Biochemist: Which surface of the bacterial DNA repair protein RecO does this 66-residue minibinder cover?

The target is: MIKTEAIILKSADSNEVDRLLTIYSEKMGKINIFAKGVKKPESKLRYSIEPISWVQMILVEGKNSLILKDTVIKDQLLNIKKDLGKIKIAKKITDLIDEAIAGQEKDDDVWRLILMTLKALNEDKISFKSAVVDFQNNLIKILGYDPEAVRELKDIY

The starting binder is: MRTEVSRDPDGRYVLRAIDDDGRVILEGRPDPDGLELTPLGELTNEELARQYYRFLIALDAARASQ

Predicted structure:
């Protein structure tokens, strides 16, 4: 049983009632986890697994994957989800994370950057004009990427 | 209100928000920055944000099915 904070990056239907979540875990980096039965109307987890949310998760090892057992909401970042400008910025940030980070390796500096950026966006404490570029530049610096290689990443967004 | 995902004649994804009367009130099309929205009904900024968010979820689900 693994307990970790996480930011939910993406959610995809696995079948009628299940979802596959891509998360950035404080303890494990970017991973995919399986959420069983969460689409059912009676599921307690239905509202706590939406993308662009900060949660604490309890995970268990299943046969082929980590399975979501329980969540505690830390912050749903609702001000982001109520503002078209903010949700567009948050989408660009989560895409950058998903594309730039391939492994299951813990990185406290990446975790702190992600969480601080999304909270600042949610609380109107970041410039919309520079938010994405500043996030990308800081992420590149933490990850040690060659500036020339990262130019292509910026061109995608 | 419900969200539909389809493909246009060129094979590109189109997302539509459809009200309870069956009217399309918002369309979304993927672009490099996320989604380009085309409002077809009256929507507040908050309603647009909620639909943008729902469109992103629906698009991710559709792409995962491929």
């Amino acid at each position: 049983m693994i307990k970790t904070e996480a930011i939910i990056l993406k959610s995809a239907d696995s079948n009628e009632v299940d979802r596959l979540l891509t998360i950035y875990s404080e303890k494990m980096g970017k991973i995919n986890i399986f959420a069983k039965g969460v689409k059912k109307p009676e599921s307690k987890l239905r509202y706590s697994i939406e993308p662009i949310s900060w949660v604490q998760m309890i995970l268990v090892e299943g046969k082929n994957s980590l399975i979501l057992k329980d969540t505690v909401i830390k912050d749903q970042l609702l001000n982001i989800k109520k503002d078209l400008g903010k949700i567009k910025i948050a989408k660009k940030i989560t895409d950058l994370i998903d594309e730039a980070i391939a492994g299951q390796e813990k990185d406290d500096d990446v975790w702190r950057l992600i969480l601080m950026t999304l909270k600042a966006l949610n609380e109107d404490k970041i410039s919309f004009k520079s938010a994405v570029v500043d996030f990308q530049n800081n992420l590149i610096k933490i990850l040690g990427y060659d500036p020339e290689a990262v130019r292509e990443l910026k061109d995608i967004y | 209100m419900r969200t539909e995902v389809s493909r246009d004649p060129d094979g590109r994804y189109v997302l539509r928000a459809i009200d309870d009367d069956g009217r399309v009130i918002l369309e979304g099309r993927p672009d490099p920055d996320g989604l380009e929205l085309t409002p077809l009904g009256e929507l507040t900024n908050e309603e647009l944000a909620r639909q943008y968010y729902r469109f992103l979820i629906a698009l991710d689900a559709a792409r995962a099915s491929q």

Structural biologist: Mainly a lysine-rich helical stretch, target Lys81 to Lys92, which includes hydrophobic Leu84 and Ile87, plus nearby Pro51. The binder's helix supplies most contacts. Every structure and outcome here comes from computation rather than experiment.

Biochemist: Binder Asp33, in a loop, touches target Lys92. How does p.Asp33Glu affect the thermodynamic favourability of binding?

Structural biologist: It is essentially unaffected in the prediction. Glutamate forms a salt bridge with Lys92, perhaps too exposed to water to add much. The starting binder remains our working design.

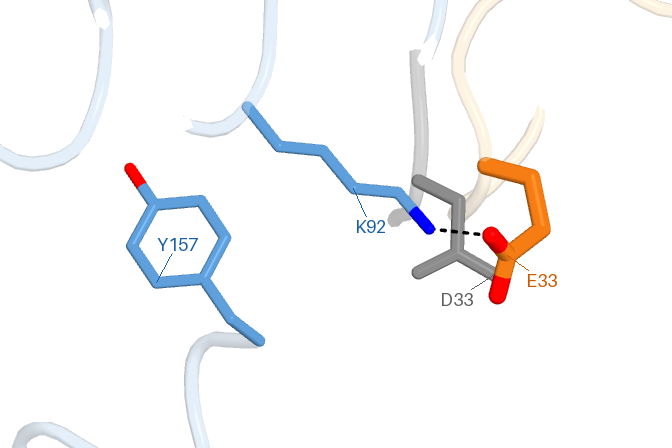
The p.Asp33Glu site, with the old side chain gray, the new one orange, and target Lys92 and Tyr157 blue. These views use one predicted model apiece and draw its polar contacts as dashes; the text follows the consensus of the predictions, so the two can differ.

Biochemist: On the binder's helix, Tyr53 contacts target Pro51, Lys81 and Ile87, and hydrogen-bonds to Pro51's backbone. Would p.Tyr53Leu make binding worse or better?

Structural biologist: Far better, as predicted, so it enters the working design. Leucine keeps those neighbours without the hydrogen bond, and binder Ala61 gains contact with target Asp13. A more compact side chain may let the helix settle better.

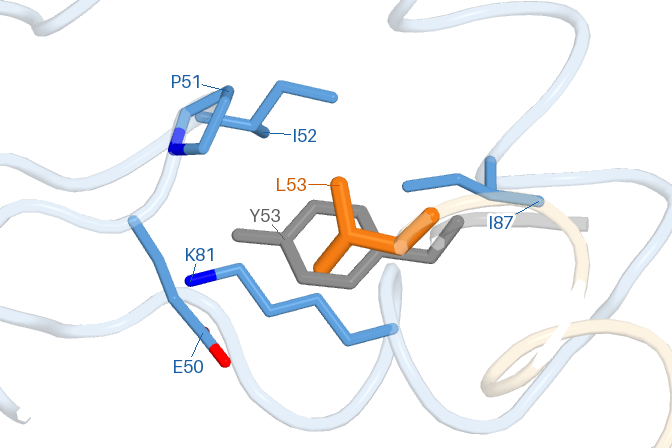
Replacement p.Tyr53Leu beside target Pro51, Lys81 and Ile87.

Biochemist: With p.Leu53Met, amid those same target neighbours, does the binder become less sticky?

Structural biologist: Yes, far less sticky in the model. Methionine keeps the contacts and adds target Ile52, so lost contacts aren't the explanation. Possibly leucine's shorter, branched shape fits better and costs less to immobilize.

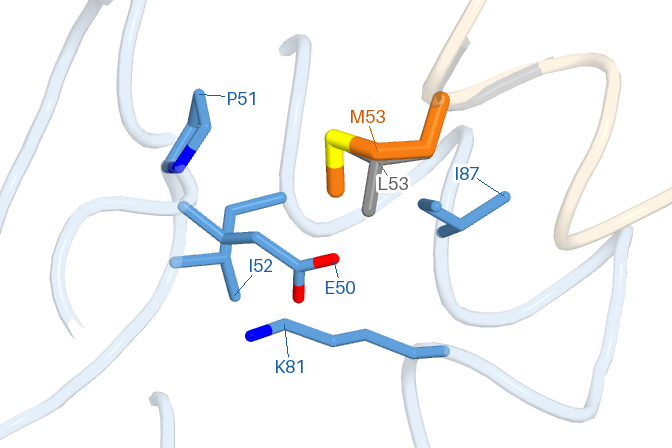
Replacement p.Leu53Met beside target Pro51, Ile52, Lys81 and Ile87.

Biochemist: Ser6, on the binder's first strand, has no consistent target contact. Do you estimate that p.Ser6Thr strengthens, weakens or preserves binding?

Structural biologist: Preserves it, by this estimate. Threonine finds no partner either, so we keep serine.

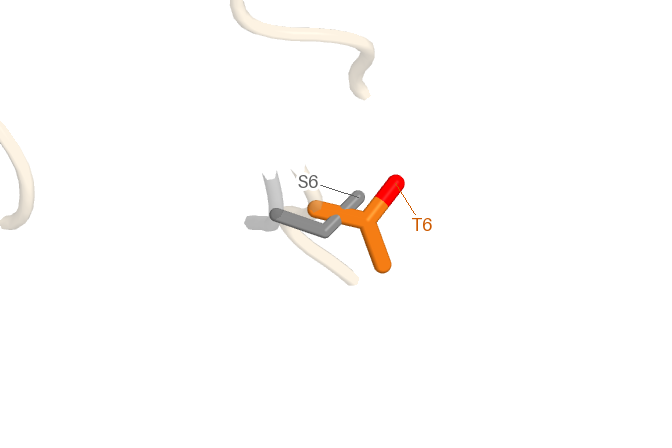
Replacement p.Ser6Thr, with no target residue close enough to draw.

Biochemist: Helix residue Leu48 rests against target Leu84. Were the binder to carry p.Leu48Ile, how would it fare?

Structural biologist: Likely far worse than the working design. Isoleucine only grazes Leu84, and binder Asn45 loses its hydrogen bond to that residue's backbone. Binder Asp33 and Leu53 also lose target Lys92 and Pro51, respectively. Branching nearer the backbone may disturb how the whole helix sits.

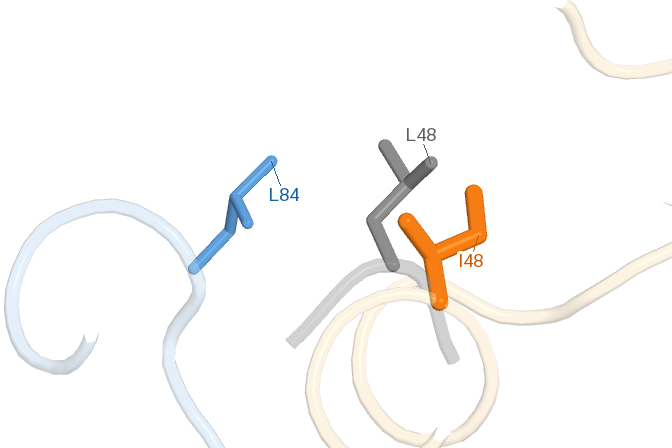
Replacement p.Leu48Ile beside target Leu84.

Biochemist: Further along the helix, Asp60 just brushes target Lys10, Ser11 and Ala12. Does p.Asp60Lys reduce affinity?

Structural biologist: Yes, predicted affinity falls sharply. The variant cannot be placed reliably, so its contacts are unknown. Putting a positive charge near target Lys10 plausibly causes repulsion.

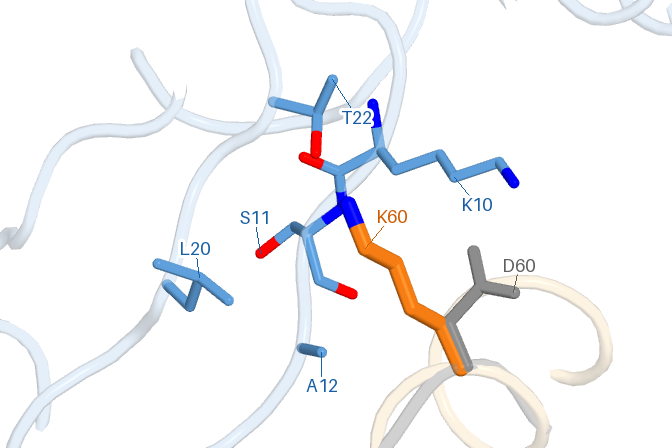
The p.Asp60Lys variant laid onto the earlier pose, near target Lys10, Ser11 and Ala12.

Biochemist: Next door, binder Ala61 touches Ala12 and Asp13 on a target strand. What does p.Ala61Leu do to the favourability of binding?

Structural biologist: It goes down in the prediction. Leucine touches the same residues, and binder Leu53 gains target Glu50, so the contacts don't explain it. The extra bulk may be awkward here.

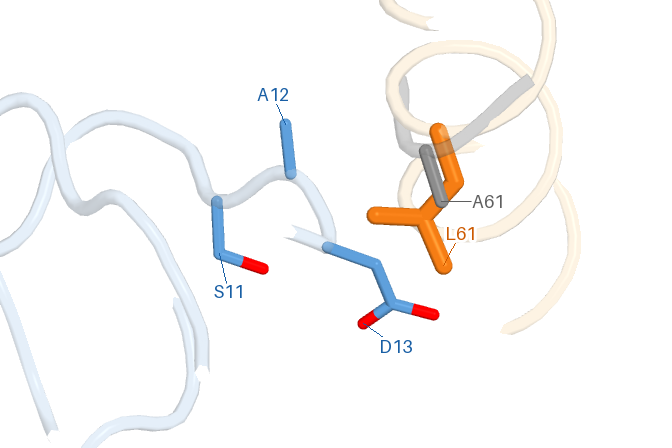
Replacement p.Ala61Leu beside target Ala12 and Asp13.

Biochemist: Binder Ala49, in the helix, lies against target Lys82, Asp83 and Leu84. Hypothetically, would p.Ala49Asn bind worse or better?

Structural biologist: Far worse, the model suggests, with no dependable bound arrangement. I suspect there is too little room for a larger, polar side chain.

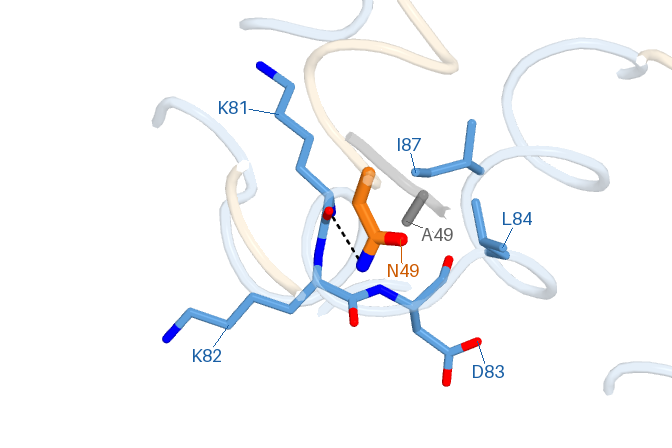
Replacement p.Ala49Asn beside target Lys82, Asp83 and Leu84.

Biochemist: Leu37, on the binder's fourth strand, also meets target Leu84. Is the p.Leu37Ile variant less sticky?

Structural biologist: No, it is predicted to be about equally sticky. Isoleucine retains Leu84, and binder Leu53 picks up target Glu50. Either hydrophobic shape seems to serve, and leucine stays.

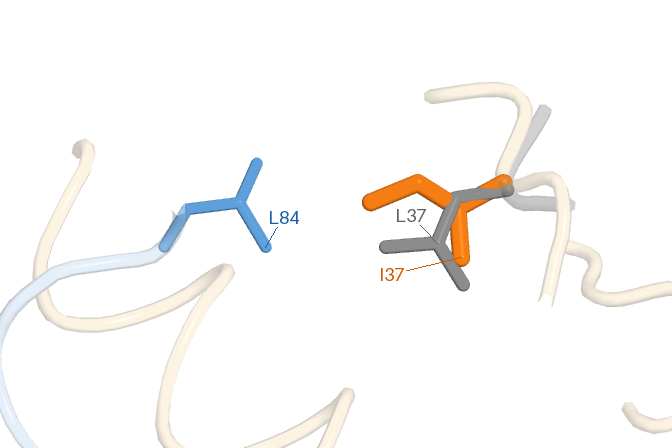
Replacement p.Leu37Ile beside target Leu84.

Biochemist: In this round, helix residue Leu56 starts against target Lys91. Does p.Leu56Phe strengthen, weaken or preserve binding?

Structural biologist: Strengthens it, by the computed estimate, and we carry it forward. Phenylalanine still contacts Lys91, and its ring may offer a broader surface to the lysine's hydrocarbon stem.

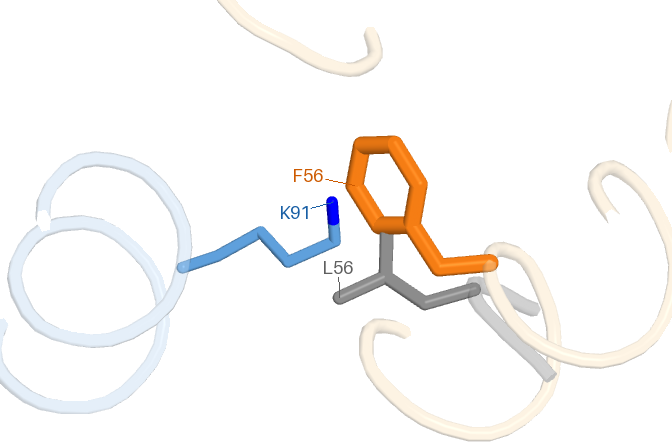
Replacement p.Leu56Phe beside target Lys91.

Biochemist: Binder Ala49 now touches target Lys82 and Asp83. How would p.Ala49Phe fare against the working design?

Structural biologist: Likely far worse, and its placement is uncertain. Since polar asparagine and hydrophobic phenylalanine both suffer, size is the probable problem.

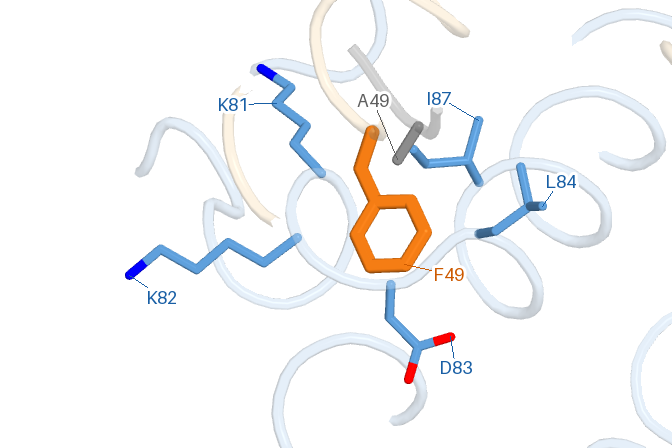
Replacement p.Ala49Phe beside target Lys82, Asp83 and Leu84.

Biochemist: Binder Ala61 still meets target Ala12 and Asp13. Does p.Ala61Ser reduce affinity?

Structural biologist: No, predicted affinity increases, and serine joins the working design. It touches Asp13 and hydrogen-bonds to its backbone. A small hydroxyl-bearing side chain seems to suit this strand, offering a bond that neither alanine's nor leucine's can make.

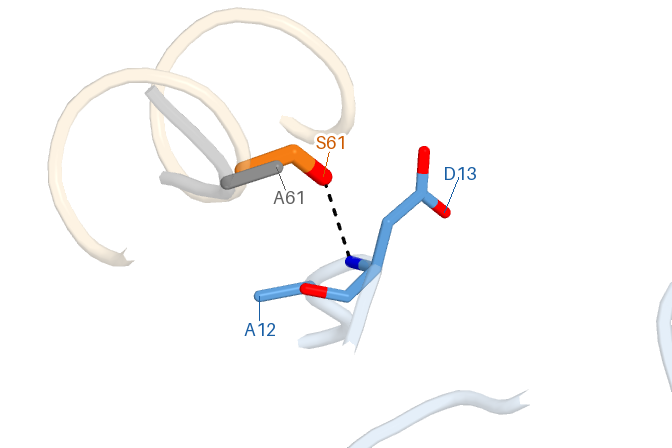
Replacement p.Ala61Ser beside target Ala12 and Asp13.

Biochemist: Ile57, on the binder's helix, leans on target Pro51. How does p.Ile57Gln affect the favourability of binding?

Structural biologist: It is about unchanged in the model. Glutamine maintains the Pro51 contact, perhaps through its methylene groups, and binder Leu53 regains target Ile87. We keep isoleucine.

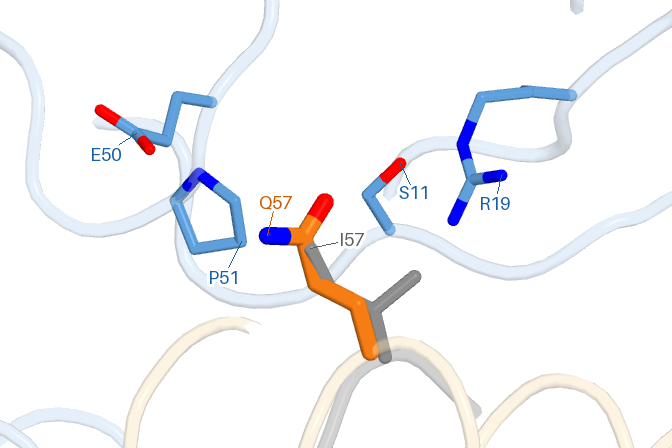
Replacement p.Ile57Gln beside target Arg19 and Pro51.

Biochemist: Binder Pro9 sits in a loop without lasting target contact. Would p.Pro9Ala make binding worse or better?

Structural biologist: Neither, according to the prediction. Alanine also stays clear of the target, which probably explains it.

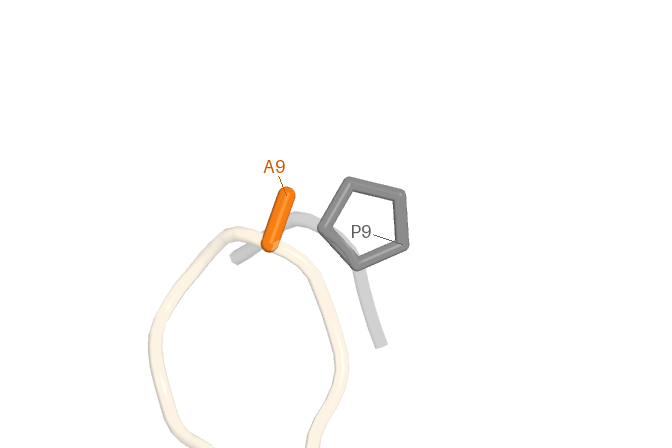
Replacement p.Pro9Ala, with no target residue within drawing range.

Biochemist: Back to binder Leu37, against target Leu84. Does p.Leu37His make the binder less sticky?

Structural biologist: Yes, much less, as modelled. Histidine makes no stable target contact, the binder shifts, and its Tyr52 and Leu53 lose target Ile87 and Glu50, respectively. Given that isoleucine is tolerated, this position appears to need an aliphatic partner for Leu84.

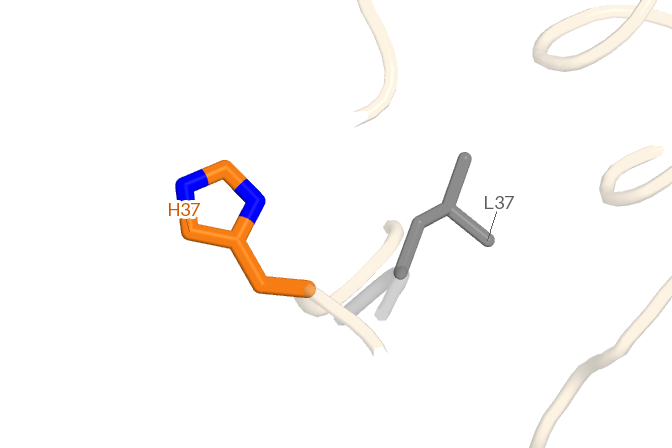
The p.Leu37His site, with the old binder laid onto the new pose and no target residue close enough to draw.

Biochemist: Helix residue Arg50 skims target Glu50, Lys81 and Lys82. What is your estimate for p.Arg50Lys: stronger, weaker or preserved binding?

Structural biologist: Preserved, by this prediction. Lysine only brushes Lys81, suggesting a peripheral position. Arginine stays.

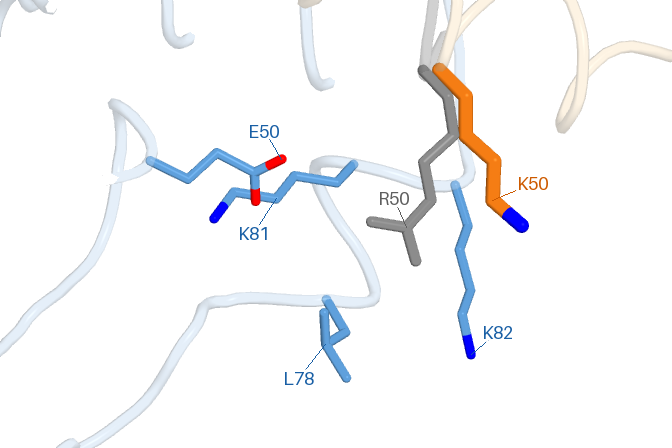
Replacement p.Arg50Lys beside target Glu50, Lys81 and Lys82.

Biochemist: Were the binder to carry p.Ile57Arg, replacing the isoleucine against target Pro51, how would it fare?

Structural biologist: Likely worse than the working design. Although binder Ala49 regains target Leu84, the arginine gives up Pro51 and lies near target Arg19. Repulsion between like charges could explain why it suffers where neutral glutamine doesn't.

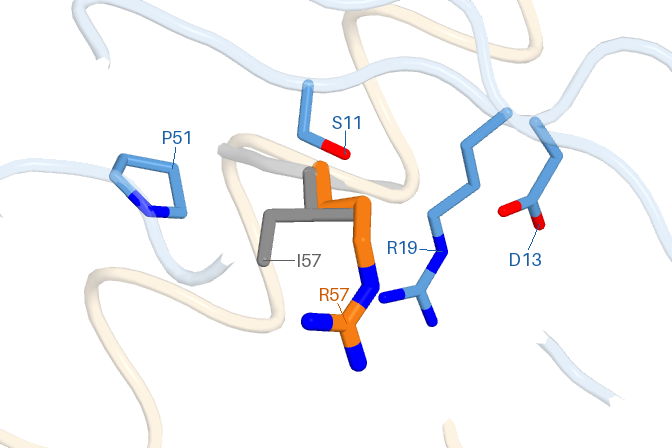
Replacement p.Ile57Arg beside target Arg19 and Pro51.

Biochemist: Binder Arg50 still grazes target Glu50, Lys81 and Lys82. Does p.Arg50Gln reduce affinity?

Structural biologist: No, predicted affinity seems steady. Glutamine makes only a glancing contact with Lys81, so the charge here appears dispensable. The working design is unchanged.

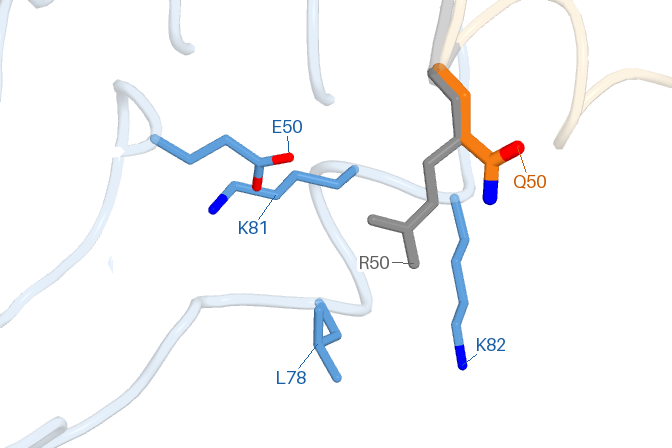
Replacement p.Arg50Gln beside target Glu50, Lys81 and Lys82.

Biochemist: Which design comes out best overall?

Structural biologist: The one carrying p.Tyr53Leu, p.Leu56Phe and p.Ala61Ser. It is predicted to bind far better than the start, with a confidently modelled interface.

Its sequence is: MRTEVSRDPDGRYVLRAIDDDGRVILEGRPDPDGLELTPLGELTNEELARQYLRFFIALDSARASQ

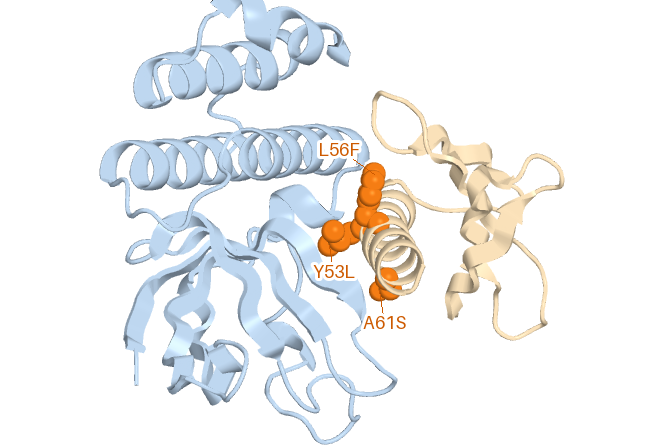
The final complex, with the target pale blue, the binder pale orange, and side chains that differ from the start as orange spheres.

Biochemist: So what does this target want from a binder?

Structural biologist: The predictions favour hydrophobic cover for target Leu84: leucine or isoleucine at binder position 37, and leucine at 48. Binder Tyr52, Asn45 and Glu46 also contact this region, though no round tests them. Along the helix, the preferred side chains are tiny alanine at 49, leucine at 53 against target Pro51, and phenylalanine at 56 against target Lys91. Position 57 accepts uncharged isoleucine or glutamine, aspartate suits 60 near target Lys10, and serine at 61 reaches the backbone of target Asp13.

They disfavour bulk at binder positions 49 and 61, histidine at 37, isoleucine at 48, tyrosine or methionine at 53, and positive charge at 57 or 60, where the target already presents its own.